Designing an antibody against small, acid-soluble spore protein I

An arginine stands out at this site on small, acid-soluble spore protein I from Paenibacillaceae. It sits beside a hydrophobic patch of helical residues, near an acid-rich stretch that runs through a short loop. The binder was an antibody Fv, numbered here sequentially along each chain. All structures and outcomes below were computed, and none was confirmed by experiment.

Target sequence: MNTIDLRQAIITRVKDKSNEELTDIIQDSIGSDERALPGLGVLFEMIWQDSSASDQSRMVNSLHQHLHTDSGAPESGLGHS

Starting design: VH: QVQLQQSGGGLVQPGGSMKIFCAASGFPRKLPNMDWVRQSPEKGLEWVAEIFNYLGEDETYYAESVKGRFTITRDDSKSRMSLQMNSLRAEDTGIYYCSGSRFNKSYWGQGTTVTVSS VL: DIQLTQTPLSLPVSLGDQASISCRSSQSIDPYVPGGGLHWYLQKPGQSPKLLIYKFSNRASGVPDRFSGSGSGTDFTLKISSVEAEDLGVYFCSQTQGLITFGGGTKLEIK

Folding the sequences together gives this model.
């Protein structure tokens, strides 16, 4: 992605994929090297733009929850209550 | 147990060809990137090639010293990466390691020796 | 290509000593390039390389806290605060900002 609009390059790469293939693309990219992160960001941007306010709220709640677990964010020494 | 298991290798004459393999087992999904790194007494560790899945498509990269002669491929149905080595030269002699990563964890195969000698 | 120069080539130590290994790059290694970074590996005799430090200063899983990485720009350092027998071997730096390259190695050995 060194000479072209990143959004367009990512759209072109995935536009003909089935829902199952898109699911595999995302899952196979999880835990990847940081070179994959801008592309995942474009995918998330598209998903967000086409989501309802309700779905957007659920996505944010999921992110907040992740950030407040042992894997994502600091928490007190008391663990979960 | 997750592991990378290598196979292939051995003795080949200059100008010959050889294919070496790296099989991944125990991983829940394919490793997004996998590399070949070789080692010789003269050059130490030398990166050779990479195959990198970028949003569903594999991109390949090669060291200048092997470009045009070596081809990295991946067969997802077999969880196996391979390196086709053509027009081999004495300076290609070494121990070849496969390596891959996910979630900042690095995995290495056990190494396989390729010897290019008349 | 980004070249990496390690010093010293050989580092004799006594157990319990602090050890310091230098890696210098031919170009600046930018912490904000996705997938880029400066990394450290240990190769013990007869074994594959093993990741110690990724992306400048992050210890890989299972690596003791006596290992630390530091540096920026073109100058990077691996330190071992108190050398143990299991630390002996050859240390390599590696960069992933451009096509992957390795340093020439530093052999840590007992005096």
């Amino acid at each position: 992605m060194n000479t072209i609009d990143l959004r367009q390059a990512i759209i072109t790469r995935v536009k003909d994929k089935s829902n199952e293939e898109l699911t595999d693309i995302i899952q196979d990219s999880i835990g990847s090297d940081e070179r994959a992160l801008p592309g995942l960001g474009v995918l998330f941007e598209m998903i967000w733009q086409d989501s309802s306010a309700s779905d957007q709220s659920r996505m944010v709640n999921s992110l907040h929850q992740h950030l407040h677990t042992d894997s994502g964010a600091p928490e007190s020494g008391l663990g979960h209550s | 147990q997750v592991q990378l298991q290598q196979s292939g290798g051995g003795l080949v004459q200059p100008g010959g060809s050889m294919k070496i393999f790296c099989a991944a087992s125990g991983f829940p999904r394919k490793l997004p990137n996998m590399d070949w790194v070789r080692q010789s007494p003269e050059k130490g560790l030398e990166w050779v090639a990479e195959i990198f899945n970028y949003l569903g498509e594999d991109e390949t990269y090669y060291a200048e010293s092997v470009k045009g002669r070596f081809t990295i491929t991946r067969d997802d149905s077999k969880s196996r990466m391979s390196l086709q080595m053509n027009s081999l030269r004495a300076e290609d002699t070494g121990i070849y390691y496969c390596s891959g990563s996910r979630f900042n964890k690095s995995y290495w195969g056990q190494g396989t020796t390729v010897t290019v000698s008349s | 290509d980004i070249q990496l120069t390690q010093t010293p080539l050989s580092l004799p130590v006594s157990l319990g000593d602090q050890a310091s290994i230098s890696c210098r790059s031919s170009q600046s290694i930018d912490p904000y390039v996705p997938g880029g970074g400066l990394h450290w590996y240990l190769q013990k005799p007869g074994q594959s390389p093993k990741l110690l430090i990724y992306k400048f200063s992050n210890r890989a899983s299972g690596v003791p806290d006596r290992f630390s990485g530091s540096g920026s720009g073109t100058d990077f350092t691996l330190k071992i605060s108190s050398v143990e027998a299991e630390d002996l071997g050859v240390y390599f730096c590696s960069q992933t900002q451009g096509l992957i390259t390795f340093g020439g190695g530093t052999k840590l050995e007992i005096k």

At the start, that arginine, the target's Arg13, formed salt bridges with heavy-chain Glu57 and Glu59, while heavy-chain Tyr54 and Leu55 covered the hydrophobic patch. Heavy-chain Arg29 paired with the target's Asp24 and Asp28, heavy-chain Glu50 with its Arg35, and light-chain Lys55 with its Glu34. Each mutant was built on and compared with the best design so far, called the template.

Mutant 1. Changing light-chain Gly35 to Ala, Gly36 to Ser and Leu99 to Thr increased predicted affinity. In CDR-L1, Ala35 kept the backbone hydrogen bond to the target's Glu34 and added contact with its Asp33 and Arg35. Ser36 only grazed Glu34, and position 99 in CDR-L3 stayed clear of the target. Replacing glycines may have steadied the loop, though no change was tested alone. This became the template.

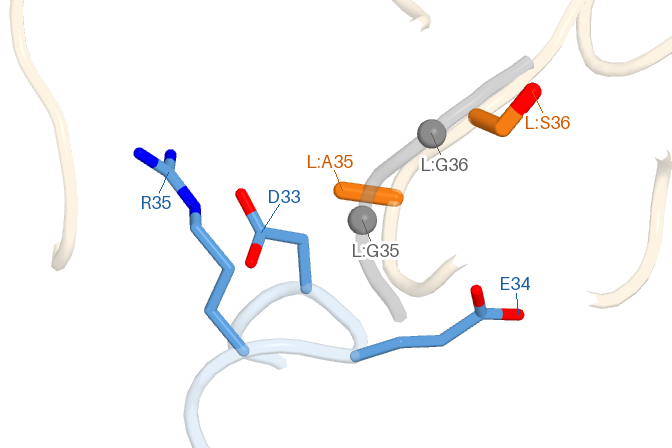
Light-chain Gly35 to Ala and Gly36 to Ser near target Asp33, Glu34 and Arg35, with old side chains gray, new ones orange and target residues blue. Here and below, any dashes link polar atoms that lie close in one sampled model; the description keeps to bonds found in a majority of the models.

Mutant 2. With heavy-chain Arg29 to His, heavy-chain Pro32 to Arg and light-chain Lys55 to Asn, the design underperformed badly in silico. In CDR-H1, His29 lost the salt bridges to the target's Asp24 and Asp28 and the hydrogen bond to its Gln27. In CDR-L2, Asn55 gave up the bridge to Glu34. Arg32 met Asp28 where proline had met Ser32, and the antibody shifted. Losing charge pairs at separate spots probably outweighed that new contact.

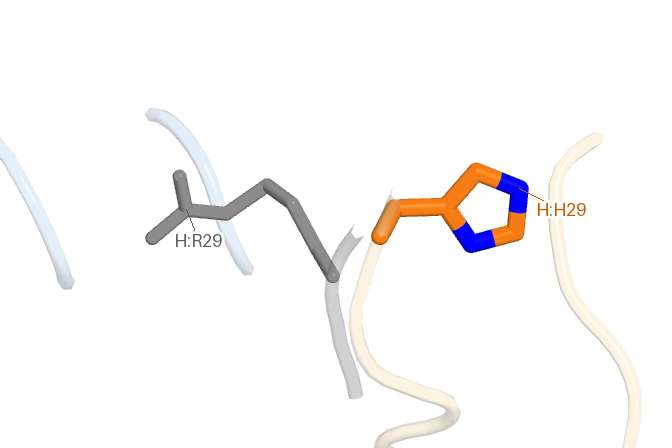
Heavy-chain Arg29 to His, with the old binder laid onto the new pose and no target residue close enough to draw.

Mutant 3. Heavy-chain Arg29 to Ser, Glu57 to Tyr and Arg102 to Tyr together decreased predicted affinity. Ser29 merely brushed the target's Gln27, and Tyr57 in CDR-H2 lay against its Arg13 without a salt bridge. In CDR-H3, Tyr102 stayed by the target's Gly31 but lost the arginine's hydrogen bonds to the backbone of Asp28 and Ile30. The antibody moved, and a new bridge from heavy-chain Lys78 to Asp28 apparently could not make up the losses.

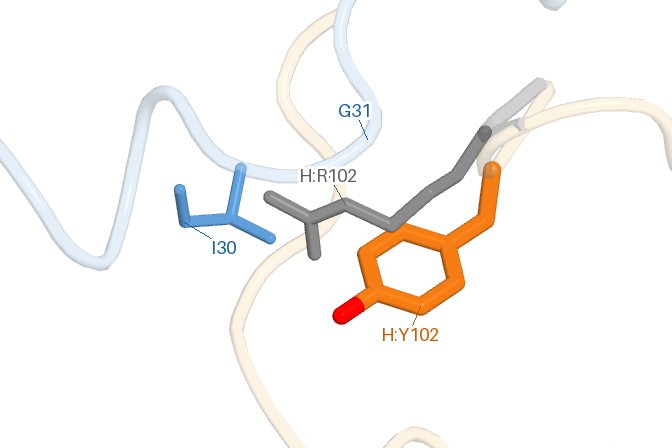
Heavy-chain Arg102 to Tyr beside target Ile30 and Gly31, with the old binder laid onto the new pose.

Mutant 4. The combination of heavy-chain Arg29 to Pro, Tyr54 to His and Phe103 to Leu underperformed the template in silico. Pro29 made no lasting contact, and the binding position changed. His54 remained against the target's Ala36 and added hydrogen bonds to its Arg13 and the backbone of Arg35. Leu103 kept the backbone bond to the target's Gly31 but left Ile30. The missing Arg29 salt bridges were again a plausible cause.

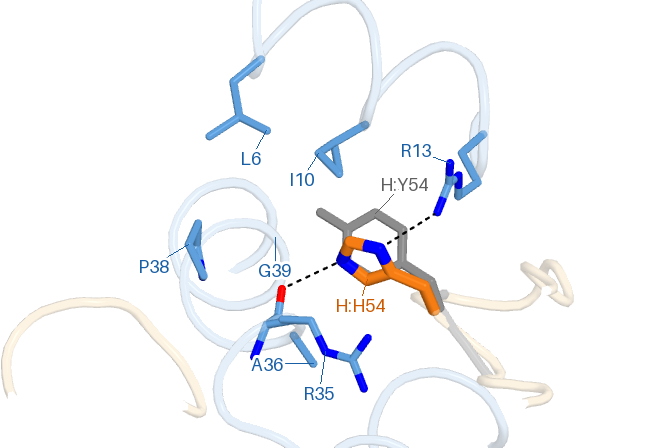
Heavy-chain Tyr54 to His among target Ile10, Arg13, Arg35, Ala36 and Gly39.

Mutant 5. After heavy-chain Arg29 to Tyr, heavy-chain Leu55 to Trp and light-chain Lys55 to Trp, predicted affinity decreased sharply. The heavy-chain tryptophan spread across the hydrophobic patch, reaching the target's Leu40 and Leu43 and donating a hydrogen bond to the Ala36 backbone. However, Tyr29 and the light-chain tryptophan forfeited the same salt bridges as in mutant 2, so the heavy-chain tryptophan's own effect could not be separated out.

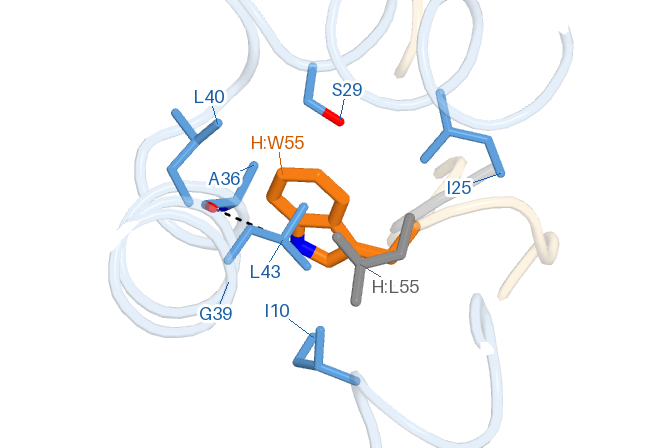
Heavy-chain Leu55 to Trp among target Ile10, Ile25, Ala36, Leu40 and Leu43.

Mutant 6. A single change, heavy-chain Phe52 to Pro, underperformed by a wide margin in silico. The CDR-H2 phenylalanine had rested against the target's Arg35, whereas proline held no contact. The antibody repositioned, heavy-chain Tyr54 lost its backbone bond to the target's Arg13, and heavy-chain Glu50 came near the like-charged Asp33. Proline probably both removed a supporting ring and distorted the loop.

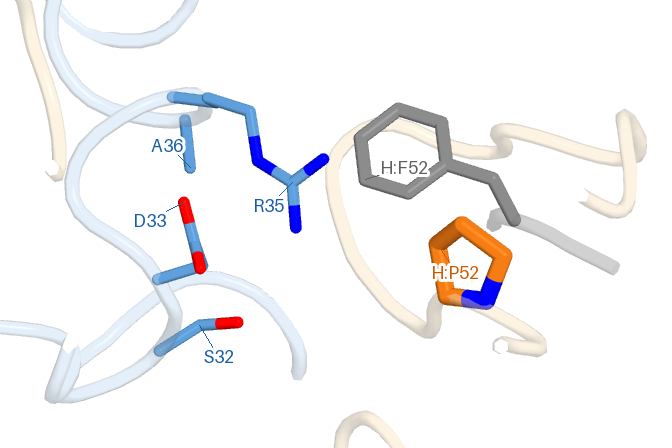
Heavy-chain Phe52 to Pro near target Ser32, Asp33, Arg35 and Ala36.

Mutant 7. Changing heavy-chain Lys30 to Phe, Phe52 to Leu and Glu57 to Ile brought a large decrease in predicted affinity. Phe30 lost the lysine's contact with the target's Asp28, Leu52 only skimmed its Asp33 and Arg35, and Ile57 touched Arg13 without pairing with its charge. Heavy-chain Glu50 again approached Asp33. Together with mutant 6, this suggested that the ring at position 52 helped seat the loop.

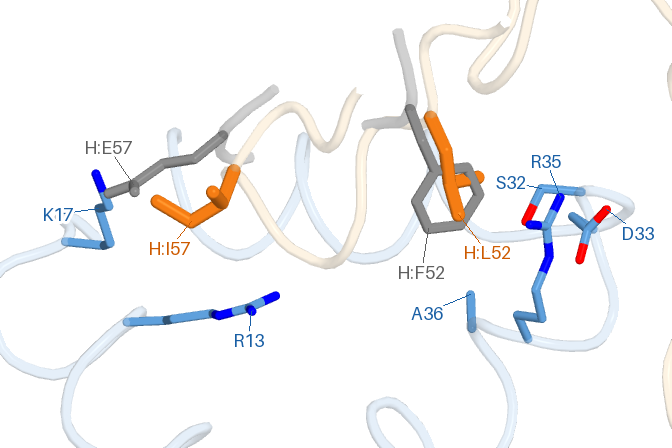
Heavy-chain Phe52 to Leu and Glu57 to Ile near target Arg13, Asp33, Arg35 and Ala36.

Mutant 8. Heavy-chain Leu55 to Ile, on its own, outperformed the template in silico. Isoleucine kept the target's Ile10, Arg13 and Gly39 within reach but exchanged Ile25 for Leu40 and Leu43. Neighboring heavy-chain Tyr54 also gained contact with Ile10. Since the two side chains are the same size, branching nearer the backbone probably gave a better fit to the patch. This mutant took over as the template.

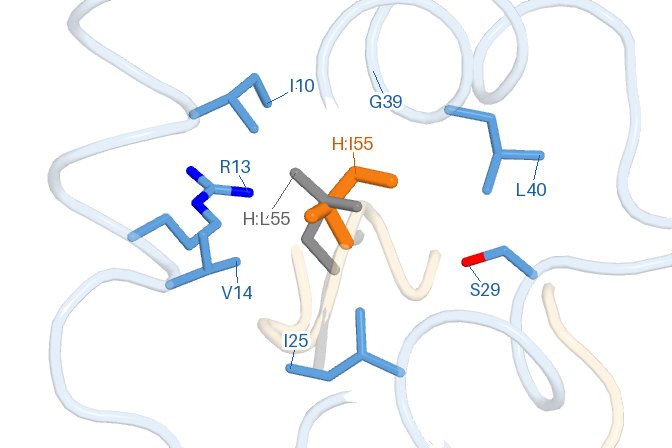
Heavy-chain Leu55 to Ile among target Ile10, Arg13, Ile25, Gly39 and Leu40.

Mutant 9. Predicted affinity decreased with heavy-chain Pro28 to Lys, Pro32 to Ser and Ile55 to Leu. Position 28 lay off the interface either way, and Ser32 traded contact with the target's Ser32 for a hydrogen bond to its Asp28 backbone. Leu55 returned to the target's Ile25 and left Leu40 and Leu43. Undoing the previous change likely explained at least part of the decline.

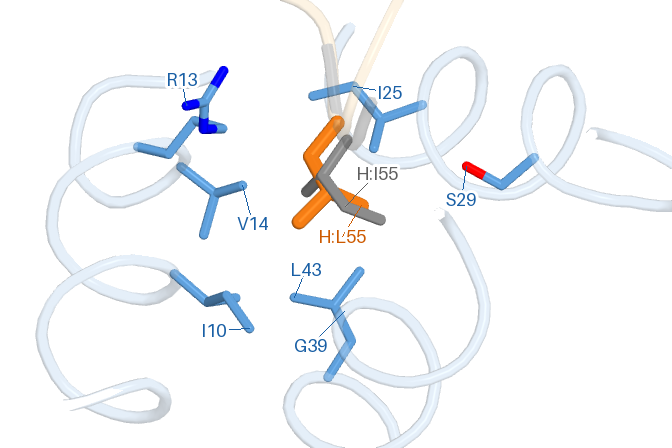
Heavy-chain Ile55 to Leu among target Ile10, Arg13, Ile25, Gly39 and Leu43.

Mutant 10. Shortening heavy-chain Glu50 to Asp gave a design that underperformed in silico. The salt bridge to the target's Arg35 survived, and heavy-chain Asn33 gained contacts with its Ser32 and Asp33. Meanwhile heavy-chain Tyr54 lost a hydrogen bond to the target's Gly39 backbone, and light-chain Ala35 left Asp33. The shorter acid may have pulled the interface out of line, but these mixed contacts gave no clear explanation.

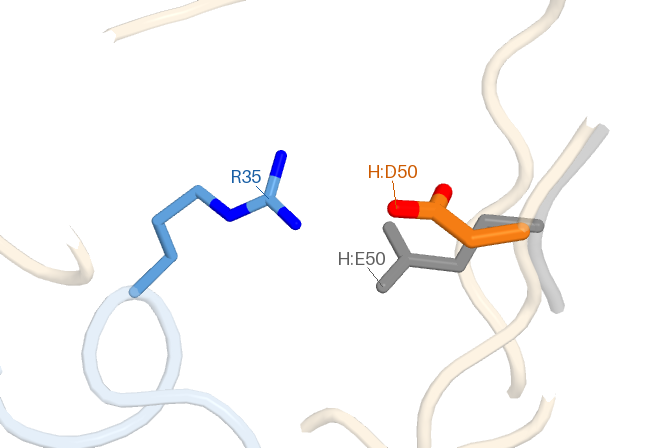
Heavy-chain Glu50 to Asp beside target Arg35, with the old binder laid onto the new pose.

Mutant 11. When heavy-chain Glu50 to Asp was joined by Ile55 to Arg and Gly56 to Leu, predicted affinity decreased steeply. The complex could not be modelled reliably, so the new contacts were unknown. In the template, Ile55 occupied the hydrophobic patch and Gly56 lay just beside the target's Ile25. A positive charge so near its Arg13, plus extra bulk next door, may have been hard to accommodate.

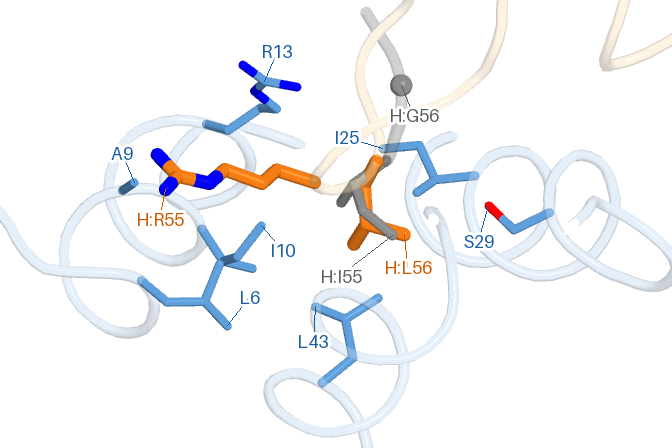
Heavy-chain Ile55 to Arg and Gly56 to Leu, laid onto the earlier design's pose, near target Ile10, Arg13, Ile25 and Leu43.

Mutant 12. Heavy-chain Asn33 to Met, heavy-chain Phe103 to Asn and light-chain Pro34 to Ile jointly increased predicted affinity. Met33 settled against the target's Asp33, which asparagine had hardly reached, and Ile34 extended the proline's contact with Glu34 to Arg35. Asn103 lost the ring's packing against the target's Ile30 and Gly31 but kept the backbone bond to Gly31. Heavy-chain Lys30 also gained a salt bridge to Asp28, and heavy-chain Arg102 a hydrogen bond to the Gln27 backbone. No change could be credited alone, and all were carried into the new template.

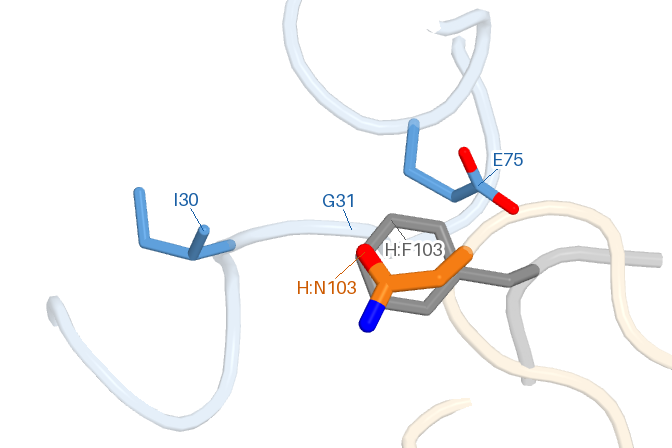
Heavy-chain Phe103 to Asn near target Ile30 and Gly31.

Mutant 13. The design with heavy-chain Ile55 to Trp, heavy-chain Gly56 to Ser and light-chain Tyr54 to Phe underperformed severely in silico. Trp55 covered more of the patch, Ser56 hydrogen-bonded to the target's Arg13 backbone, and the light-chain framework change made no contact. However, heavy-chain Phe52 lost the target's Ala36, and heavy-chain Tyr54 lost Gly39. The added bulk may have crowded these neighbors out.

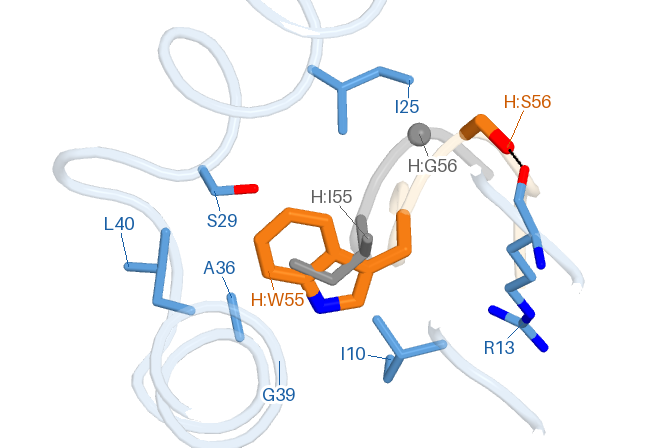
Heavy-chain Ile55 to Trp and Gly56 to Ser among target Ile10, Arg13, Ile25, Ala36 and Gly39.

Mutant 14. Reverting heavy-chain Ile55 to Leu, this time alone, decreased predicted affinity. Leucine leaned toward the target's Arg13, Val14 and Ile25 and away from Leu40 and Leu43, while heavy-chain Tyr54 lost contact with Ile10 and Arg35. This mirrored mutant 8 and supported the idea that side-chain shape mattered here.

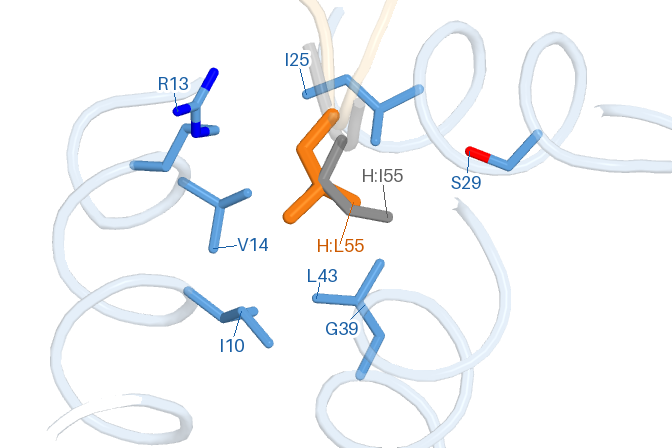
Heavy-chain Ile55 to Leu among target Ile10, Arg13, Val14, Ile25 and Leu43.

Mutant 15. With heavy-chain Ile55 to His, the antibody underperformed the template in silico. Histidine formed hydrogen bonds to the target's Ser29 and Ala36 backbone but missed Leu43. Heavy-chain Phe52 lost Ala36, and heavy-chain Tyr54 lost its bond to Gly39, much as in mutant 13. The polar ring's new bonds apparently did not repay the disturbed packing.

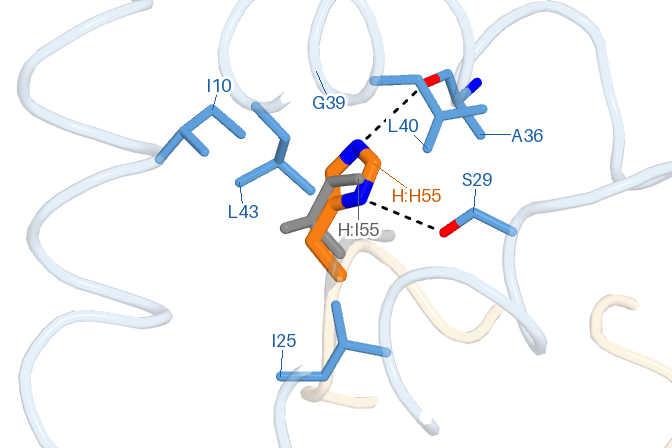
Heavy-chain Ile55 to His among target Ile10, Ser29, Ala36, Leu40 and Leu43.

The best design overall was mutant 12, which retained the changes from mutants 1 and 8. It far outperformed the starting antibody in silico, and its interface was predicted with confidence.

Final design: VH: QVQLQQSGGGLVQPGGSMKIFCAASGFPRKLPMMDWVRQSPEKGLEWVAEIFNYIGEDETYYAESVKGRFTITRDDSKSRMSLQMNSLRAEDTGIYYCSGSRNNKSYWGQGTTVTVSS VL: DIQLTQTPLSLPVSLGDQASISCRSSQSIDPYVIASGLHWYLQKPGQSPKLLIYKFSNRASGVPDRFSGSGSGTDFTLKISSVEAEDLGVYFCSQTQGTITFGGGTKLEIK

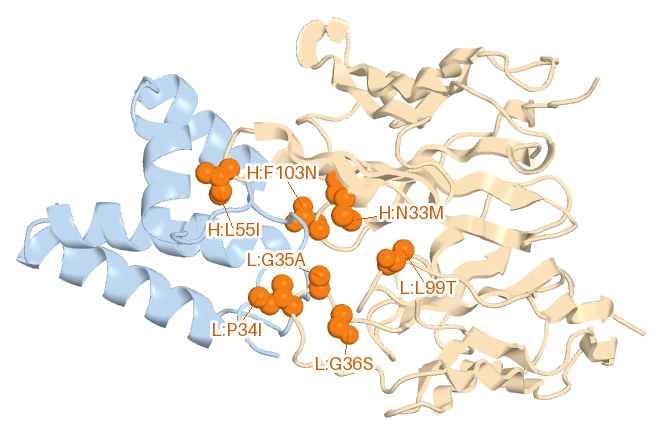
The final complex, with the target pale blue, the binder pale orange and side chains that differ from the start as orange spheres.

For this target, the predictions favored a compact hydrophobic anchor surrounded by matched charges. The clearest preferences came from single changes in the heavy chain: Ile55 over Leu or His against the target's Ile10, Gly39, Leu40 and Leu43, Phe52 over Pro beside its Arg35, and Glu50 over Asp for pairing with that arginine.

Combined changes gave less direct support for keeping heavy-chain Arg29 opposite the target's Asp24 and Asp28, heavy-chain Glu57 opposite Arg13, heavy-chain Arg102 along the backbone near Ile30, and light-chain Lys55 opposite Glu34. The favored design also set heavy-chain Met33 and light-chain Ile34 and Ala35 along the target's Asp33 to Arg35, and needed no ring at heavy-chain position 103. The predictions argued against trading salt bridges for neutral side chains, and against bulky or polar residues at heavy-chain position 55, even when they added contacts.